Reading side-chain swaps in an antibody against RuvB

The target is a stretch of bacterial RuvB, the ATP-dependent helicase that drives branch migration at Holliday junctions. The binder is an antibody Fv, with its heavy and light chains each numbered sequentially rather than by an antibody scheme.

Target sequence: MDRQILCVLMDKFGGGPVGAASLAVAVGEERQTLEEVHEPYLIQIGFLKRTPQGRVATPHAFKHLGKPLTTGTDQPRLL

Starting design: VH: QVQLVQSGAEVKKPGSSVKVSCKASGYTYANFRINWVRQAPGQGLEWMGRVVLYSGFTDYAEKFKKRVTITADKSTSTAYMELSSLRSEDTAVYYCARNKYGTKGLAYWGQGTLVTVSS VL: EIVLTQSPDFQSVTPKEKVTITCSANSAVDGVYWYQQKPDQSPKLWVHGDNKLESGVPSRFSGSGSGTDFTLTINSLEAEDAATYYCHHIDDFSSTFGGGTKVEIK

A model of the two together, with the target as the first chain:
């Protein structure tokens, strides 16, 4: 589930920002389950952020899933 | 530098199709969404749809979804917008645009492609 | 479907005067983005609805509002501010522009 959440976030929403309700529907999960069961862990391990504009995948999540990272002013930092 | 470079201006006849390209460069994430926005002469901005560059996943404006096809080629970092069954009211400048990481606002815009539909 | 209504469509304003542009949504939205467009140029992301200015945007610009009502303000109009301003709502599956507000120097 956690890998599926990150893949959906990246592939359907370009890594976000995306609202919790929209992400839950896209993953096929209840919003409450997403917010209370899956997101806390993904946030703890540094793969997901909650922002005022919605959920965003982190540079660590992109690297973990083997998504391309490039250099430049618009790129997420590598940590 | 992030750049969006679009294909050149086109003159088309009614009933034909046009395909506009948008090449992204300057060290961007491949998963960002490329948006297509048009502007008829003297008119406002009109969102047509968008594509996630790496996956090809699309969203379309209801107004355009029967006539527009938006695609992406991740190997060249290029998005395409094809509009079919052209009418004179489709005469417009067509822009591609994308967000920065972590925000939804369209921070980067292509130079625009003028499409003129005339008999 | 979200519809954004901008008001006014057009303003002719004396230099140094205040400009107020409104953007009203037909139902509550989480925010809007403001763009400046000058003739024959691409739009530029300018102000966020939470009053964050894009880099290089003068401090005379501000954005405010929430729910259905949003405002772009120029507190002392300069000649370089003559342009058309658009509000824009970005949904997770779609987006919508307002109709635009043209600002001219009187």
């Amino acid at each position: 589930m956690d890998r599926q959440i990150l893949c959906v976030l990246m592939d359907k929403f370009g890594g976000g920002p995306v609202g919790a309700a929209s992400l839950a529907v896209a993953v096929g999960e209840e919003r409450q389950t997403l917010e209370e069961v899956h997101e806390p862990y993904l946030i703890q391990i540094g793969f997901l952020k909650r922002t005022p504009q919605g959920r965003v995948a982190t540079p660590h999540a992109f690297k973990h899933l083997g998504k391309p990272l490039t250099t430049g002013t618009d790129q997420p930092r590598l940590l | 530098q992030v750049q969006l470079v679009q294909s050149g201006a086109e003159v088309k006849k009614p009933g034909s199709s046009v395909k506009v390209s948008c090449k992204a460069s300057g060290y961007t994430y491949a998963n960002f969404r490329i948006n297509w926005v048009r502007q008829a002469p003297g008119q406002g901005l009109e969102w047509m749809g968008r594509v996630v560059l790496y996956s090809g996943f699309t969203d379309y404006a209801e107004k355009f979804k029967k006539r527009v096809t938006i695609t992406a080629d991740k190997s060249t970092s290029t998005a395409y917008m094809e509009l079919s069954s052209l009418r004179s009211e489709d005469t417009a400048v067509y822009y591609c645009a994308r967000n920065k990481y972590g925000t939804k606002g369209l921070a980067y815009w292509g130079q625009g492609t003028l499409v003129t539909v005339s008999s | 479907e979200i519809v954004l209504t901008q008001s006014p469509d057009f303003q002719s304003v004396t230099p140094k005067e205040k400009v107020t542009i409104t953007c009203s949504a037909n139902s509550a939205v989480d925010g809007v983005y403001w763009y400046q467009q000058k003739p024959d140029q691409s739009p530029k992301l300018w102000v966020h609805g939470d009053n964050k200015l894009e880099s290089g945007v003068p401090s005379r610009f501000s954005g405010s509002g929430s729910g259905t009502d949003f405002t772009l303000t120029i507190n002392s109009l300069e000649a370089e501010d003559a342009a058309t301003y658009y509000c824009h709502h970005i949904d997770d599956f779609s987006s919508t522009f307002g109709g635009g507000t043209k600002v001219e120097i009187k």

The site runs from a helix bearing the target's Met10 to Phe13, through a glycine-rich loop, to Ser22. It also takes in Val56, Ala57, Phe62 and the long tail from Pro68 onward. Every structure and outcome here is computed rather than measured, with binding judged by a model's score for the interface. Each mutant is compared with the parent, the best design so far. Binder residues are labelled heavy or light, and all others belong to the target.

What happens when heavy Tyr27Phe removes a hydroxyl from CDR-H1? The mutant is level with the parent by the score. The tyrosine lies against Thr70 and Thr71 and hydrogen-bonds to Thr70 through its backbone, whereas phenylalanine only grazes Thr71. Heavy Asn31 also stops packing against Met10. These contacts seem dispensable, and the parent stays.

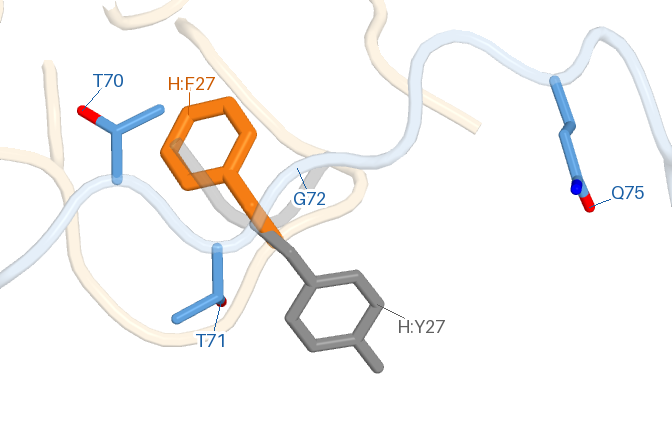
Heavy Tyr27Phe near Thr70 and Thr71, with the old side chain gray, the new one orange and the target's residues blue. The close-ups each come from a single predicted structure, whose polar contacts are dashed; the discussion ignores those that don't recur across predictions.

How does the same swap fare two residues along, as heavy Tyr29Phe? By the score it is far inferior. Tyrosine rests on Phe62 and Leu69, but the mutant cannot be placed on the target with confidence. No hydrogen bond from the hydroxyl is seen in the parent, so the contacts leave this drop unexplained.

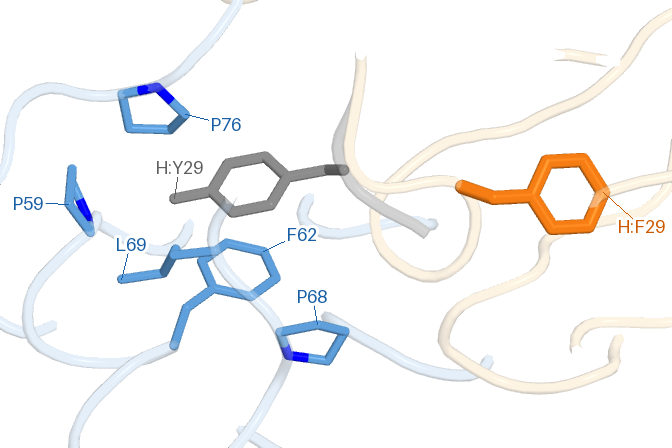
Heavy Tyr29Phe laid onto the parent's pose, near Phe62, Pro68 and Leu69.

What does an extra carbon do in CDR-H2, through heavy Val52Ile? The score is essentially unchanged. Valine meets Asp11, Lys12 and Gly14; isoleucine trades Asp11 for Phe13, while heavy Arg33 gains a hydrogen bond to the Gly16 backbone. The end of this helix apparently accepts either branched hydrophobic residue. Valine is kept.

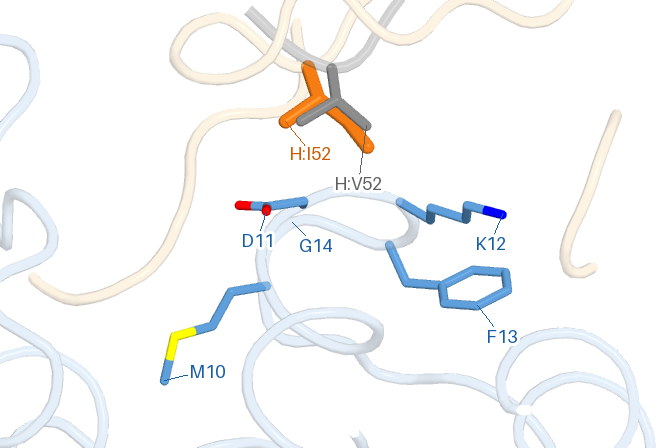
Heavy Val52Ile beside Asp11, Lys12, Phe13 and Gly14.

And if a side chain is removed altogether, with heavy Arg33Gly? This mutant is inferior by the score. Arginine leans on Phe13, and with glycine the binding pose becomes uncertain. Lost packing or a more flexible loop could be responsible.

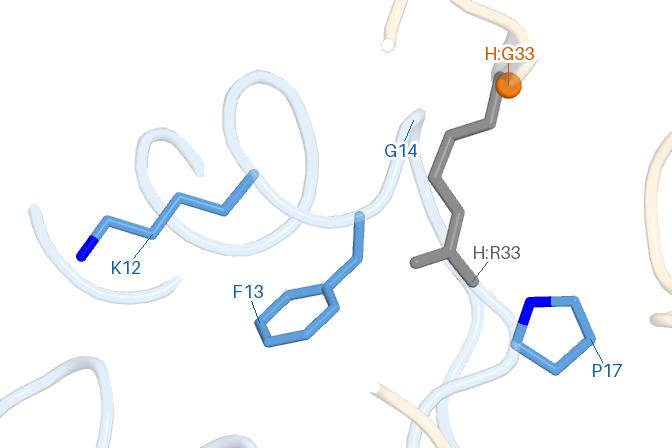
Heavy Arg33Gly near Phe13, Gly14 and Pro17.

What comes of heavy Tyr108Lys, at the base of CDR-H3? It is superior by the score and becomes the parent. Tyrosine packs against Asp74, but lysine makes no lasting target contact, and heavy Asn31 loses its hydrogen bond to the Met10 backbone. A positive charge may suit the neighbourhood of an aspartate, though the contacts themselves do not account for the gain.

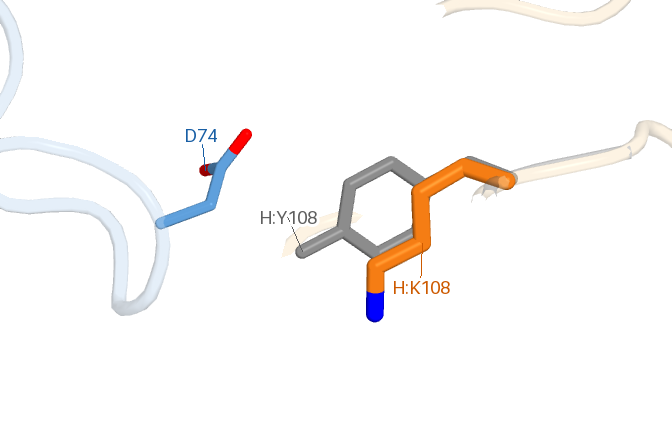
Heavy Tyr108Lys with the target's Asp74.

How is a positive charge received elsewhere in that loop, with heavy Asn99Arg? The score puts it far below the parent. Asparagine just brushes Gly16 and Pro17, and the arginine mutant has no dependable pose. A long, charged side chain may not fit so close to the target's backbone.

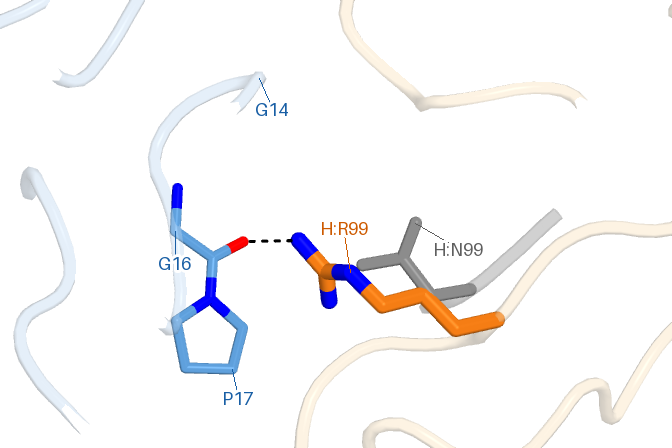
Heavy Asn99Arg near Gly14, Gly16 and Pro17.

What about combining heavy Tyr27Gly + Tyr29Phe + Asn99His? Together they are far inferior by the score. In the parent, heavy Tyr27 contacts Thr70, heavy Tyr29 contacts Leu69 and Thr70, and heavy Asn99 skims Gly16 and Pro17. The mutant's placement is unreliable. Heavy Tyr29Phe was damaging alone and may suffice here, so the other two swaps cannot be judged separately.

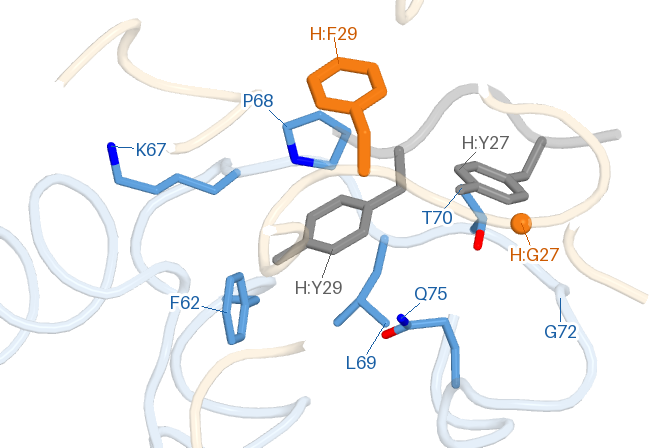
Heavy Tyr29Phe and Tyr27Gly laid onto the parent's pose, near Phe62, Leu69 and Thr70.

Where does a small polar residue leave things, as in heavy Tyr27Thr? Mutant and parent score about alike. Packing on Thr70 fades to a light touch, heavy Tyr101 picks up Leu69, and heavy Lys100 no longer packs against Asp74. The parent stands, but an aromatic ring looks unnecessary here.

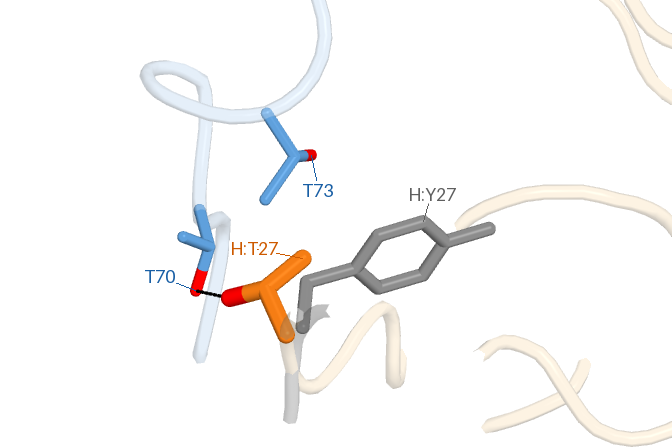
Heavy Tyr27Thr near Thr70 and Thr73.

What if an aliphatic side chain replaces a ring, with heavy Tyr29Leu? The result is superior by the score, and this swap is carried forward. Leucine keeps Leu69 and Thr70 and adds Pro68. Next door, heavy Ala30 gains contact with Lys67 and a backbone-to-backbone hydrogen bond with Pro68, while heavy Arg33 reaches Gly14. Leucine's shape probably lets the loop settle against the tail. Since phenylalanine fared so poorly, hydrophobicity alone is not the explanation.

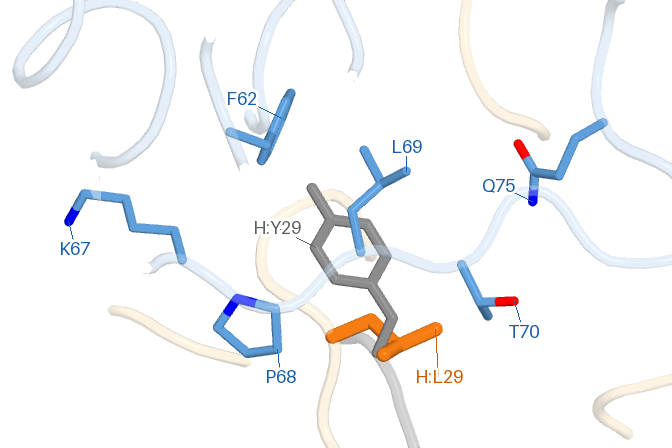
Heavy Tyr29Leu among Lys67, Pro68, Leu69 and Thr70.

How does an amide do in CDR-H2, as heavy Val52Gln? It proves far inferior by the score. Both residues touch Gly14, but the contacts of CDR-H1 shift. Heavy Leu29 loses Leu69 and Thr70, and heavy Ala30 loses Phe62, although heavy Asn31 gains a hydrogen bond to the Pro68 backbone and heavy Phe32 meets Thr70. With isoleucine tolerated, the likely trouble is glutamine's polarity or reach.

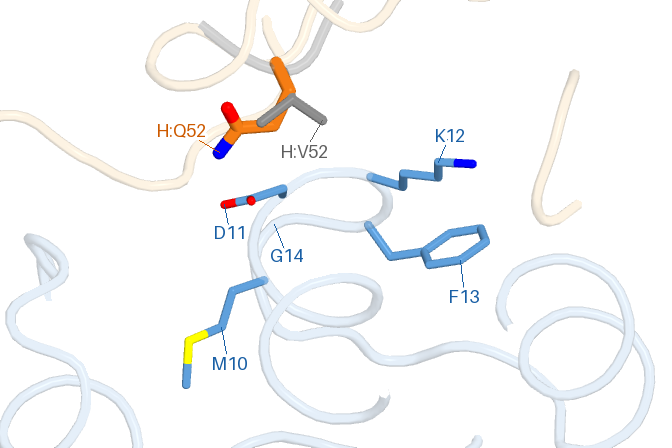
Heavy Val52Gln beside Asp11, Phe13 and Gly14.

What follows from the small addition in heavy Gly102Ser? By the score, the mutant is greatly inferior. Glycine sits lightly against Pro17, Gln53 and Val56; serine holds no steady contact, and the antibody adopts a different pose. The loop may need glycine's backbone freedom, or simply lack room for a side chain.

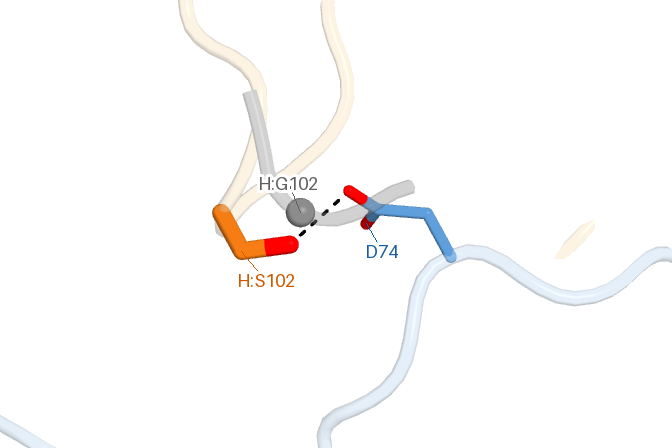
Heavy Gly102Ser with the target's Asp74, the old binder laid onto the new pose.

How do heavy Tyr27Val + Arg33Pro + Lys100Tyr work together? The trio is superior by the score and forms the new parent. Valine packs on Thr70, where the tyrosine had ceased to make steady contact. Proline keeps Gly14 but gives up arginine's packing and backbone hydrogen bond with Phe13. Where lysine merely grazed Asp74, tyrosine hydrogen-bonds to its backbone and lies along Asp74, Gln75 and Pro76.

Elsewhere, heavy Gln1 reaches Asp74 and heavy Asn31 packs and hydrogen-bonds with Pro68, while heavy Leu29 releases Leu69 and Thr70 and heavy Ala30 releases Phe62. A broad ring plausibly suits the extended tail, and proline may stiffen a loop that glycine would loosen, but no single swap can take the credit.

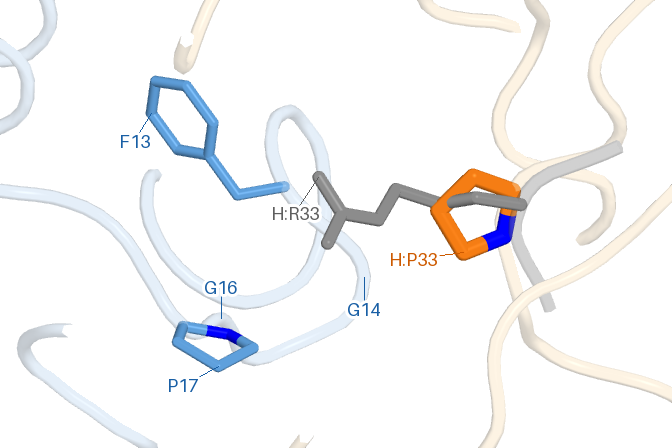
Heavy Arg33Pro near Phe13, Gly14 and Pro17.

What of heavy Leu29Ile + heavy Thr103Gly + light Asp50Phe? This combination is inferior to the parent by the score. Isoleucine retains leucine's contact with Pro68, but glycine loses threonine's hydrogen bond to Gln53, and phenylalanine loses aspartate's salt bridge to Arg77. Heavy Tyr101 also parts from Leu79. The missing polar pairs are reasonable suspects, though neither is tested alone.

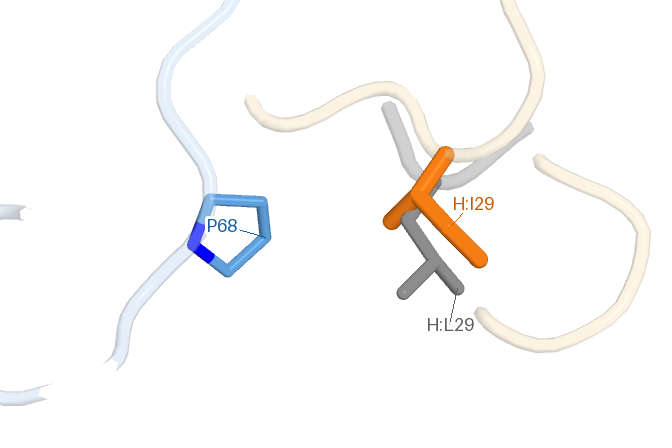
Heavy Leu29Ile beside the target's Pro68.

What changes when one positive residue replaces another, in heavy Lys104Arg? The score hardly moves, so lysine remains. Both pack against Pro17. Arginine adds a hydrogen bond to the Gln53 backbone, while heavy Gln1 loses Asp74. An additional hydrogen bond need not improve predicted binding.

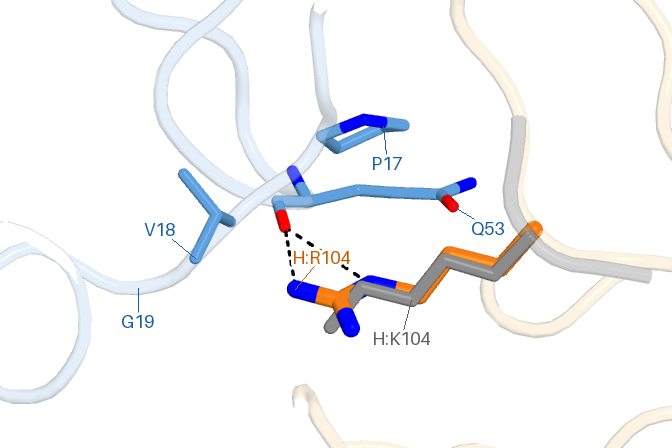
Heavy Lys104Arg near Pro17 and Gln53.

And what does light Asp92Ser do in CDR-L3? The score marks it as far inferior. Aspartate packs against Val18 and Ser22 and hydrogen-bonds to both Ser22 and the Gly19 backbone. Serine keeps the Ser22 bond and touches Phe13, but loses the rest. Farther away, heavy Gln1 and Lys108 lose Asp74, the latter breaking a salt bridge, and heavy Tyr101 loses Leu79. A carboxylate is well suited to accepting a backbone hydrogen bond, and serine is probably too short to substitute.

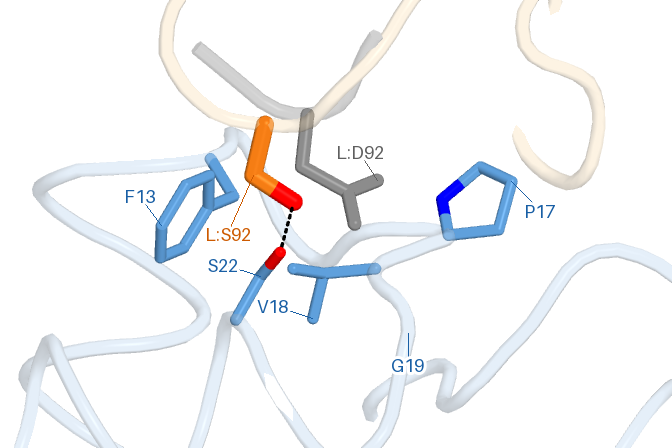
Light Asp92Ser near Phe13, Val18, Gly19 and Ser22.

The best design overall carries heavy Tyr27Val + Tyr29Leu + Arg33Pro + Lys100Tyr + Tyr108Lys. It is far superior to the start by the score, and its interface is predicted with confidence.

Final design: VH: QVQLVQSGAEVKKPGSSVKVSCKASGVTLANFPINWVRQAPGQGLEWMGRVVLYSGFTDYAEKFKKRVTITADKSTSTAYMELSSLRSEDTAVYYCARNYYGTKGLAKWGQGTLVTVSS VL: EIVLTQSPDFQSVTPKEKVTITCSANSAVDGVYWYQQKPDQSPKLWVHGDNKLESGVPSRFSGSGSGTDFTLTINSLEAEDAATYYCHHIDDFSSTFGGGTKVEIK

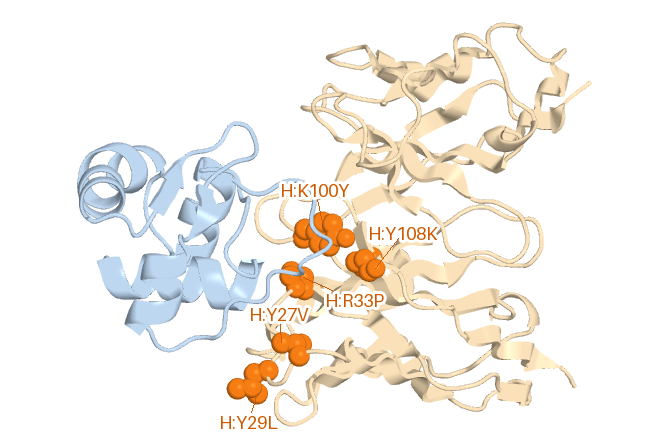
The whole final complex, with the target pale blue, the binder pale orange and the side chains that differ from the start as orange spheres.

So what does this target want? Along its tail, the predictions favor leucine at heavy 29 against Pro68 and lysine at heavy 108, which ends up paired with Asp74. They also favor tyrosine at heavy 100 along Asp74 to Pro76, as a set with heavy Val27 and Pro33. Heavy Tyr101, never swapped, spans Val56, Ala57 and the tail. Near the helix and glycine-rich loop, the preference is for a branched hydrophobic residue at heavy 52, asparagine at heavy 99, glycine at heavy 102 and aspartate at light 92. More tentatively, keep heavy Thr103 for Gln53 and light Asp50 for Arg77.

Heavy 27 is forgiving, and heavy 104 takes lysine or arginine. The predictions argue against phenylalanine at heavy 29, glycine at heavy 33, glutamine at heavy 52, arginine at heavy 99, and serine at heavy 102 or light 92.